# Designing a nanobody against UPF0235 protein HY699_03725

The target is UPF0235 protein HY699_03725, from a Deltaproteobacteria bacterium.

Target sequence: MSTGFLTTTPGTVRVRIRLQPRASHNRIVGWHGQALKAQVTAPPVEGEANAALVRLVARAVELPPSAVRVVGGAKSREKLVEIETVSPADVAAQLERLAGGAVRVDKPEGPD

Starting nanobody, numbered sequentially like the target: QVQLQESGGGVVGPGGSLRLACAFSGRISEPIIAAWFRQTPGEERDFVAAIRWRNGRTSYGDFVEGRFTITRDNAKNTVNLQMNFLKPEDTADYYCAARVRLLSGPRETYWGQGTQVTVSS

Modelled complex:
């Protein structure tokens, strides 16, 4: 677990996210400084962008949206997002792989 | 506001069994996730097991290797850890932890005080 990006506690992972609203795609971009950069197509209206971020993060860590909350920075591009999970270490590892591009897979040449 | 109290620790021979319990008290609506950790002196706490309260989904640390089972009891507001086939390397302080939904206020995480498990060779 890297300092400043992720914090794990019993039942939770917290991740700092820099959010870019009104983007062309909904996606996790990678680490940007001390935060995970995320893009959402939703407009920069606080409730809409935060809701889109919650859905994006939930999809990325394969959990229901109800497990994900914005717990800091509601009016800021710098969000603190909390993920409730029985496996904080696994979720943290998933986020680190997404941030570093380790799980980004080019189209396979053969059958998947 | 919320207290977690472990019990069931003790001394047992190799291959033996123990059952730990952790009782939740205070102004709690319900647990969200309950977990067990263990710690030996000079080391950081190791994850042992966790359970999601509402659906019973579980997770275990790799070293458990099927020997321990976490369960919850809604009626008693407890989480339990059945430990079988204990080894000397399982000797540690065992801590209960929980993320809880309070009757009012934000969700919070609490730790118990720990209970010692000693597996003597």
């Amino acid at each position: 677990m890297s300092t400043g990006f992720l914090t794990t506690t019993p039942g939770t992972v917290r991740v700092r996210i820099r959010l870019q609203p009104r983007a062309s795609h909904n996606r996790i971009v990678g680490w940007h400084g001390q935060a995970l950069k995320a893009q959402v197509t939703a407009p920069p209206v606080e409730g809409e962008a935060n809701a889109a971020l919650v859905r994006l993060v939930a999809r990325a860590v394969e959990l229901p949206p109800s497990a994900v909350r914005v717990v800091g920075g509601a009016k800021s591009r710098e969000k603190l997002v909390e993920i409730e999970t029985v496996s904080p270490a696994d979720v943290a590892a998933q986020l680190e792989r997404l941030a570093g591009g380790a799980v980004r897979v080019d189209k396979p040449e053969g059958p998947d | 506001q919320v207290q977690l109290q472990e019990s069931g620790g003790g001394v047992v021979g190799p291959g033996g069994s123990l059952r730990l319990a952790c009782a939740f008290s205070g102004r709690i609506s319900e647990p969200i996730i309950a977990a067990w950790f263990r710690q030996t002196p000079g080391e950081e706490r190791d994850f042992v097991a966790a359970i999601r309260w509402r659906n019973g989904r579980t997770s275990y640390g790799d070293f458990v290797e099927g020997r321990f089972t976490i369960t919850r009891d809604n009626a008693k507001n407890t989480v339990n850890l059945q430990m079988n086939f204990l080894k000397p390397e399982d000797t540690a302080d065992y801590y209960c932890a929980a993320r809880v939904r309070l009757l009012s206020g934000p969700r919070e995480t609490y730790w118990g005080q720990g209970t010692q498990v000693t597996v003597s060779s």

All structures and binding effects here are computed, not measured.

## Candidate 1

Problem: What happens when the nanobody changes S to R at position 59 and R to E at 99?

Solution: Predicted binding is far weaker, and the starting design remains the incumbent. The candidate cannot be placed reliably. Binder R99 forms salt bridges with target E82 and E84, which glutamate would probably repel. The substitution at 59 also removes the serine that hydrogen-bonds to target S87.

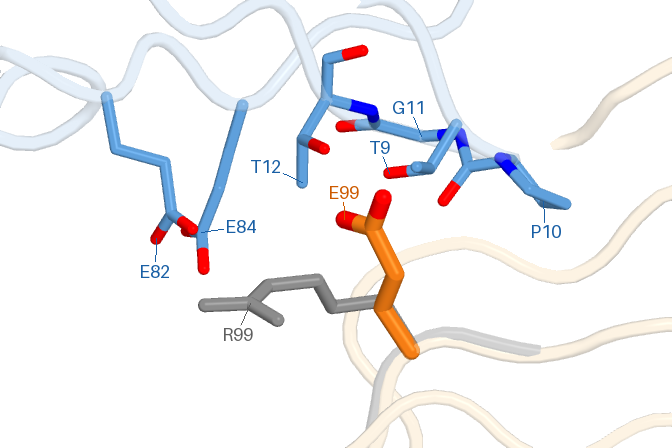
R to E at 99, overlaid on the earlier pose near target E82 and E84, with the old side chain gray, the new orange and the target blue. These views use one predicted model apiece and draw its polar contacts as dashes; the discussion ignores those that don't recur across predictions.

## Candidate 2

Problem: What about I to F at position 51, T to W at 58, A to P at 97 and R to N at 107?

Solution: This is far inferior by the score, with an uncertain pose. Asparagine cannot replace the salt bridge from binder R107 to target E84. Proline may also distort the backbone where binder A97 meets target P10.

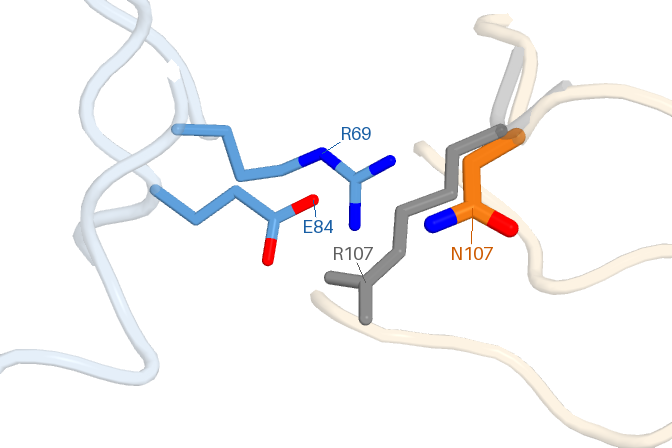
R to N at 107, overlaid on the earlier pose beside target R69 and E84.

## Candidate 3

Problem: How does CDR2 take R to L at position 52 and R to K at 54?

Solution: Predicted binding is weaker, and the placement is unclear. Binder R52 hydrogen-bonds to the backbone of target E84, which a leucine side chain cannot do. Binder R54 has no lasting contact to lose.

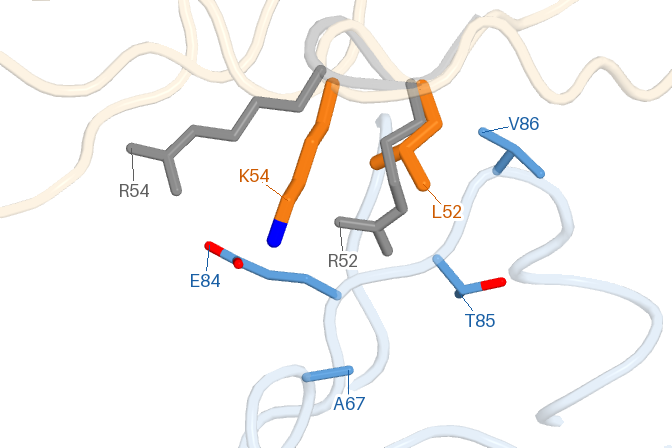
R to L at 52 and R to K at 54, with target E84, T85 and V86.

## Candidate 4

Problem: And R to M at position 52 with R to K at 57?

Solution: This is expected to be a stronger binder and becomes the incumbent. Binder M52 gives up the backbone hydrogen bond and only grazes target V86, which binder I33 stops touching. However, K57 now rests against that valine, and R99 fits against target E84. These gains may outweigh the losses.

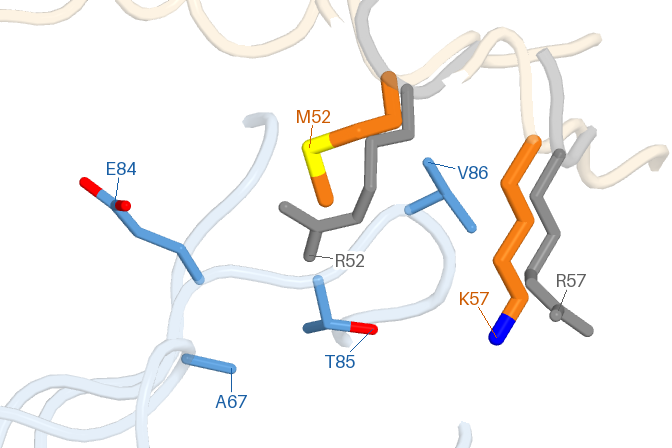
R to M at 52 and R to K at 57, with target E84 and V86.

## Candidate 5

Problem: What follows from I to L at position 32, A to T at 50, S to D at 59 and R to H at 107?

Solution: Predicted binding is much weaker, with no dependable pose. Histidine is shorter than arginine and mostly neutral, a poor salt-bridge partner for target E84. Binder A50 and S59 both touch target V86, whose nonpolar side chain may disfavor more polar neighbors.

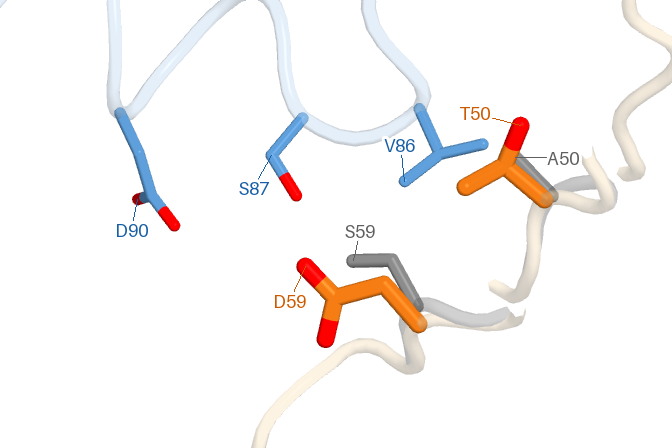
S to D at 59 and A to T at 50, overlaid on the earlier pose near target V86, S87 and D90.

## Candidate 6

Problem: What about P to V at position 31, M to R at 52 and R to S at 54?

Solution: Superior by the score, this becomes the incumbent and keeps K57. Binder R52 regains its hydrogen bond to the target E84 backbone, and I33 again meets target V86, although R99 fits less closely against E84. Binder positions 31 and 54 make no sustained contact, so the restored bond is a plausible but unisolated cause.

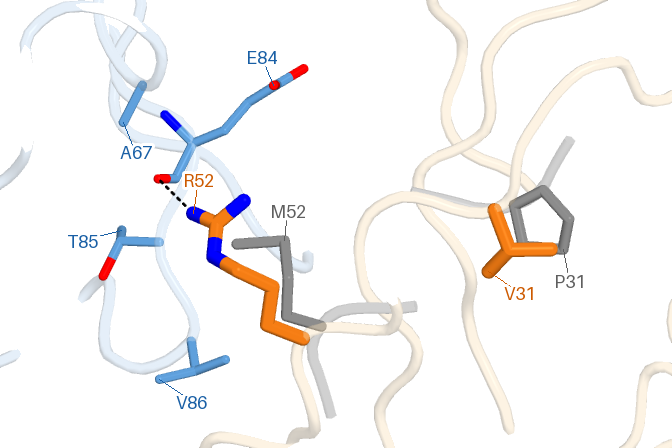
M to R at 52 and P to V at 31, with target E84 and V86.

## Candidate 7

Problem: How do I to T at position 32, S to A at 59, A to I at 97 and R to A at 107 fare?

Solution: The candidate is expected to be a weaker binder. Its T32 gains a hydrogen bond to target E84, and I97 still touches target P10. But A107 loses the salt bridge to E84, A59 loses the hydrogen bond to target S87, and binder I33 and T109 lose contact with target V86 and P10, respectively. The new bond apparently cannot compensate.

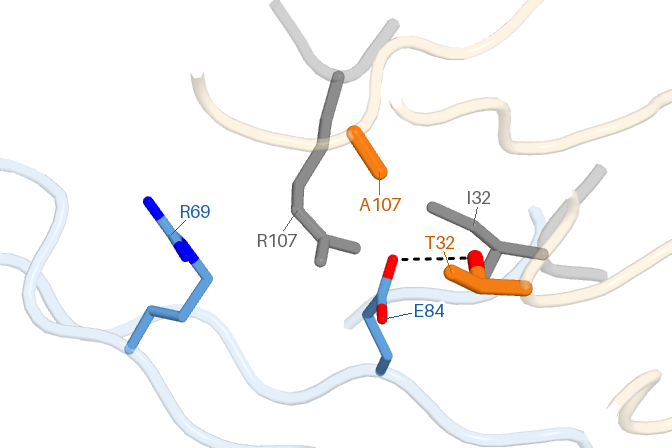
R to A at 107 and I to T at 32, with target R69 and E84.

## Candidate 8

Problem: What comes of R to M at position 52, S to K at 54, K to Y at 57 and E to Q at 108?

Solution: It is inferior by the score. Binder M52 and Y57 both lie against target V86, but the hydrogen bond to the target E84 backbone is gone. Binder positions 54 and 108 stay out of steady contact. Methionine also appears in candidate 4, so its effect may depend on its companions.

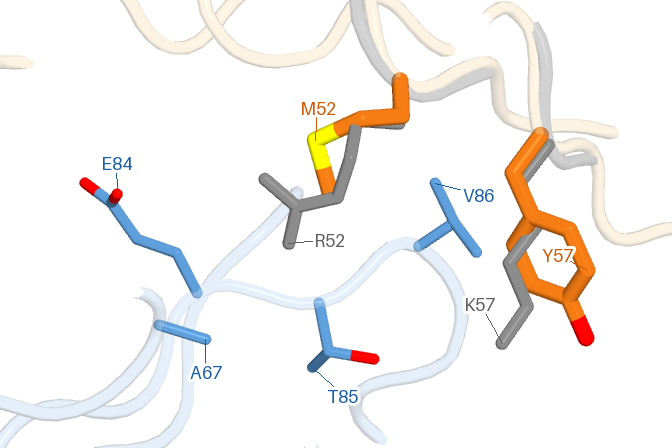
R to M at 52 and K to Y at 57, with target E84 and V86.

## Candidate 9

Problem: What about A to L at position 50, S to P at 59, A to E at 97 and R to Y at 107?

Solution: Predicted binding is far weaker, and the pose is unresolved. Tyrosine lacks the charge to pair with target E84, leucine may crowd target V86, and glutamate would put a charge against nonpolar target P10.

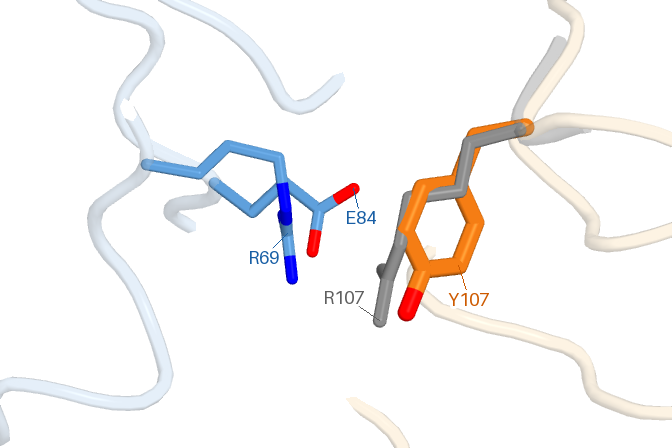
R to Y at 107, overlaid on the earlier pose beside target R69 and E84.

## Candidate 10

Problem: What is the effect of I to L at position 33, A to V at 97 and R to K at 99?

Solution: The candidate is far inferior by the score and cannot be confidently positioned. Binder I33 fits against target G11, E84, T85 and V86, where leucine's different branching may matter. Lysine keeps the charge but may not span target E82 and E84 as arginine's broad tip does.

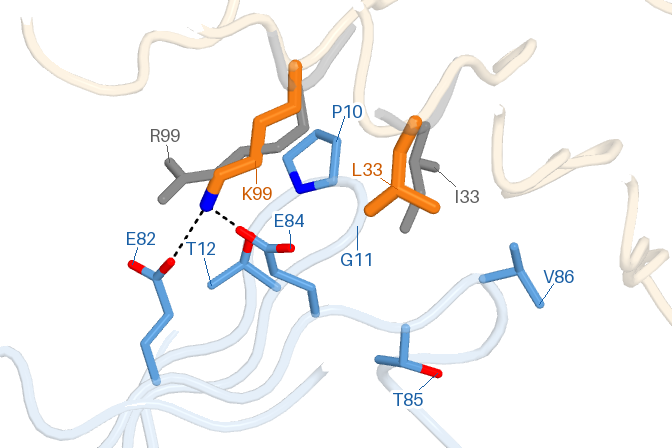
R to K at 99 and I to L at 33, with target G11, E82, E84 and V86.

## Candidate 11

Problem: How about I to V at position 32, I to L at 51, T to Q at 58 and R to H at 107?

Solution: A much weaker binder is expected, and its placement is doubtful. Binder I51 and T58 merely brush target V86, whereas I32 and R107 both engage target E84, making their replacement the likelier cost.

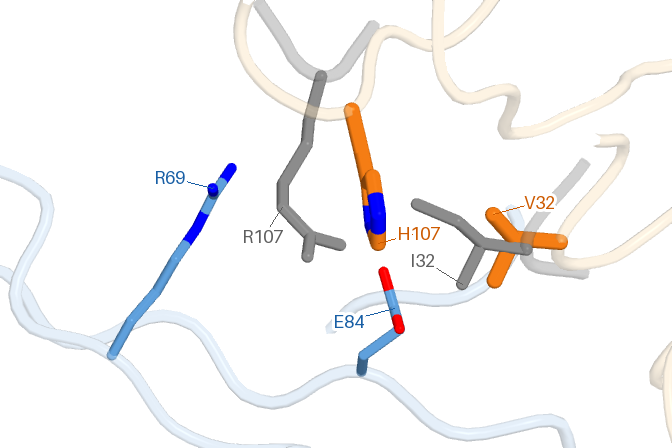
R to H at 107 and I to V at 32, with target R69 and E84.

## Candidate 12

Problem: What happens with W to I at position 53, R to K at 101, S to D at 104 and P to R at 106?

Solution: Predicted binding is stronger, making this the incumbent. None of the new side chains touches the target consistently. Replacing binder R101 removes a positive charge from close to target R69, possibly easing repulsion, and binder R99 again nestles against target E84. The contacts explain little else.

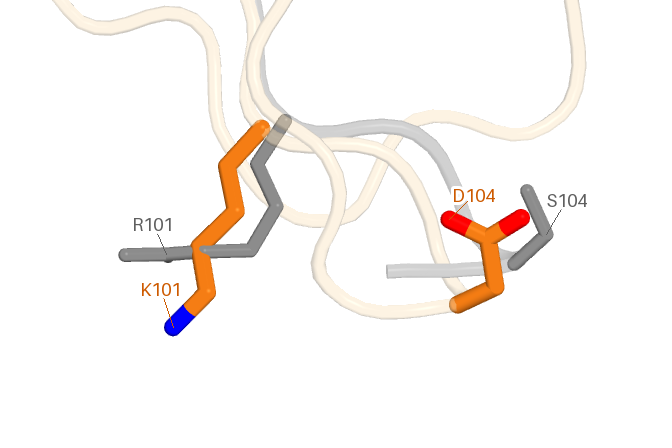
R to K at 101 and S to D at 104, with no target residue close enough to draw.

## Candidate 13

Problem: What about I to D at position 33, I to V at 51 and R to T at 107?

Solution: This is far inferior by the score, without a trustworthy pose. Aspartate would replace the snug nonpolar fit of binder I33 with a negative charge beside target E84, just as threonine removes the positive partner at 107.

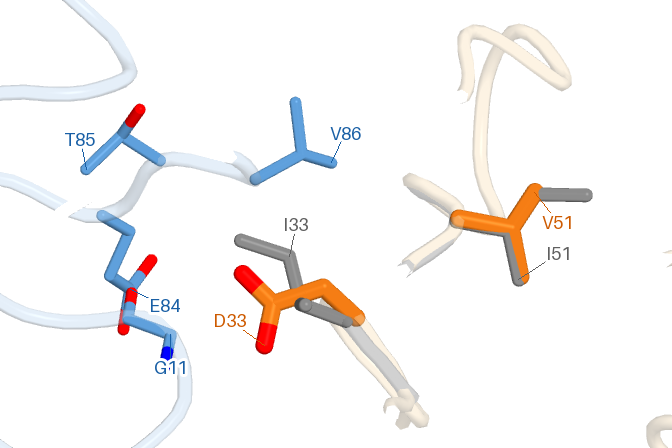
I to D at 33 and I to V at 51, overlaid on the earlier pose near target G11, E84 and V86.

## Candidate 14

Problem: How do I to K at position 32, I to F at 33, R to Y at 52 and S to F at 59 perform?

Solution: Predicted binding is far weaker. The nanobody shifts: its Y52 meets target L63, P64 and A67, its F59 reaches L63, and its K32 hydrogen-bonds to the target S66 backbone. Meanwhile binder F37 and A97 leave target P10, and the bond to target S87 disappears. The bulky rings may push the nanobody off its original footing.

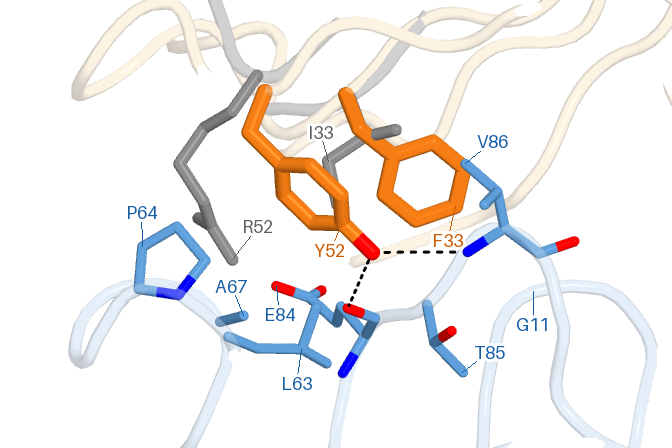
R to Y at 52 and I to F at 33, with the old binder overlaid on the new pose near target L63, P64, A67 and E84.

## Candidate 15

Problem: What follows from I to V at position 32, I to P at 33, R to G at 99 and T to R at 109?

Solution: This is expected to be a far weaker binder, of uncertain orientation. Glycine cannot form salt bridges to target E82 and E84, proline may reshape CDR1, and arginine may be too large where binder T109 meets target P10.

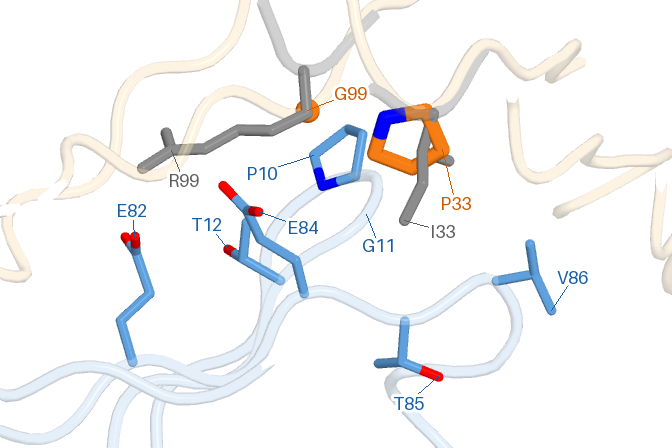
I to P at 33 and R to G at 99, overlaid on the earlier pose near target G11, E82 and E84.

## Candidate 16

Problem: And S to Y at position 59 with T to N at 109?

Solution: By the score it is far inferior, and no convincing pose emerges. Tyrosine may not fit where binder S59 meets target V86 and S87, and asparagine lacks threonine's methyl group for contact with target P10.

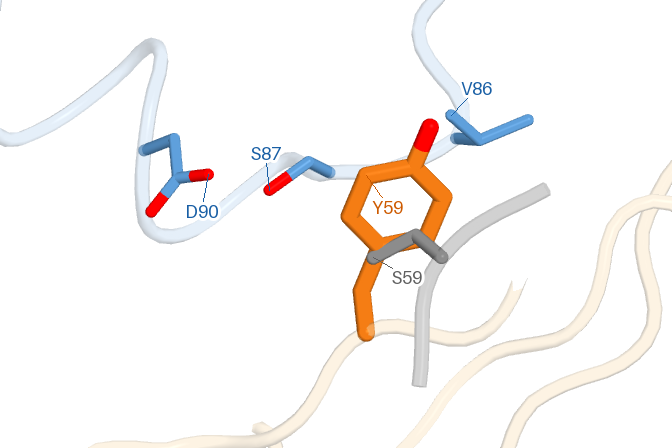
S to Y at 59, with target V86, S87 and D90.

## Candidate 17

Problem: What about I to L at position 32 and R to N at 99?

Solution: Predicted binding is much weaker, and the placement is unreliable. Short, neutral asparagine cannot reproduce the salt bridges from binder R99 to target E82 and E84, while leucine may alter the fit of binder position 32 against E84.

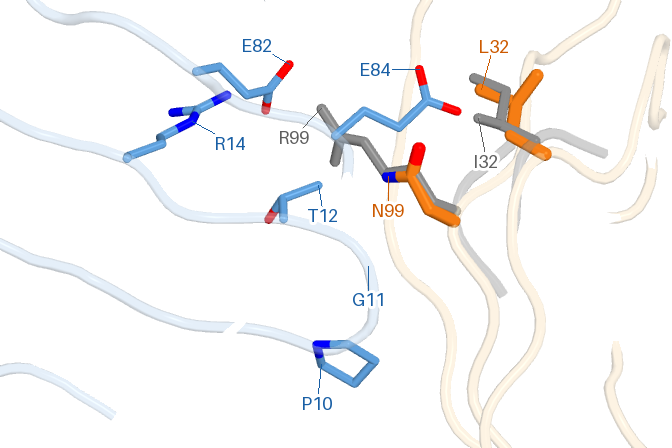
R to N at 99 and I to L at 32, with target T12, E82 and E84.

## What this target wants

Candidate 12 is the best design overall, with a confidently modelled interface and far stronger predicted binding than the start. It carries V31, I53, S54, K57, K101, D104 and R106.

Final sequence: QVQLQESGGGVVGPGGSLRLACAFSGRISEVIIAAWFRQTPGEERDFVAAIRISNGKTSYGDFVEGRFTITRDNAKNTVNLQMNFLKPEDTADYYCAARVKLLDGRRETYWGQGTQVTVSS

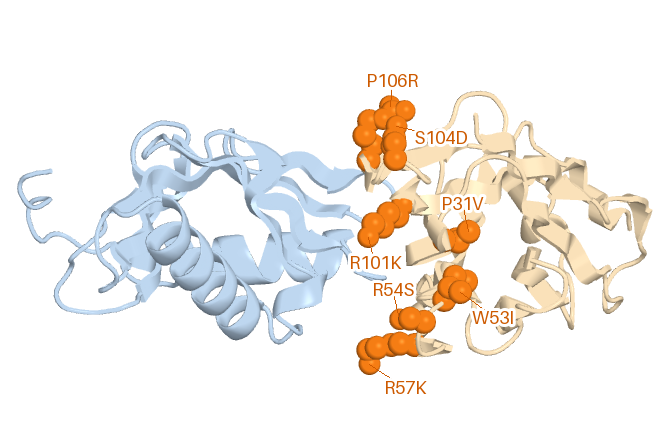
The final complex, with the target pale blue, the binder pale orange and side chains that differ from the start as orange spheres.

The predictions favor arginine at binder position 99 to pair with target E82 and E84, and at 107 to pair with E84, even though target R14 and R69 lie nearby. Binder R52 adds a hydrogen bond to the E84 backbone, though it appears less essential.

Around these, they favor isoleucine at binder positions 32 and 33, small A50 and S59 with K57 against target V86, and the serine's hydrogen bond to target S87. Target P10 is cradled by binder F37, A97, T109 and W111.

They disfavor acidic residues facing the target's glutamates, bulk at binder positions 50 and 59, and replacing I33, R99 or R107. The gains come with substitutions at the rim of the interface or beyond it. Because substitutions always come in groups, each single-position preference remains an inference.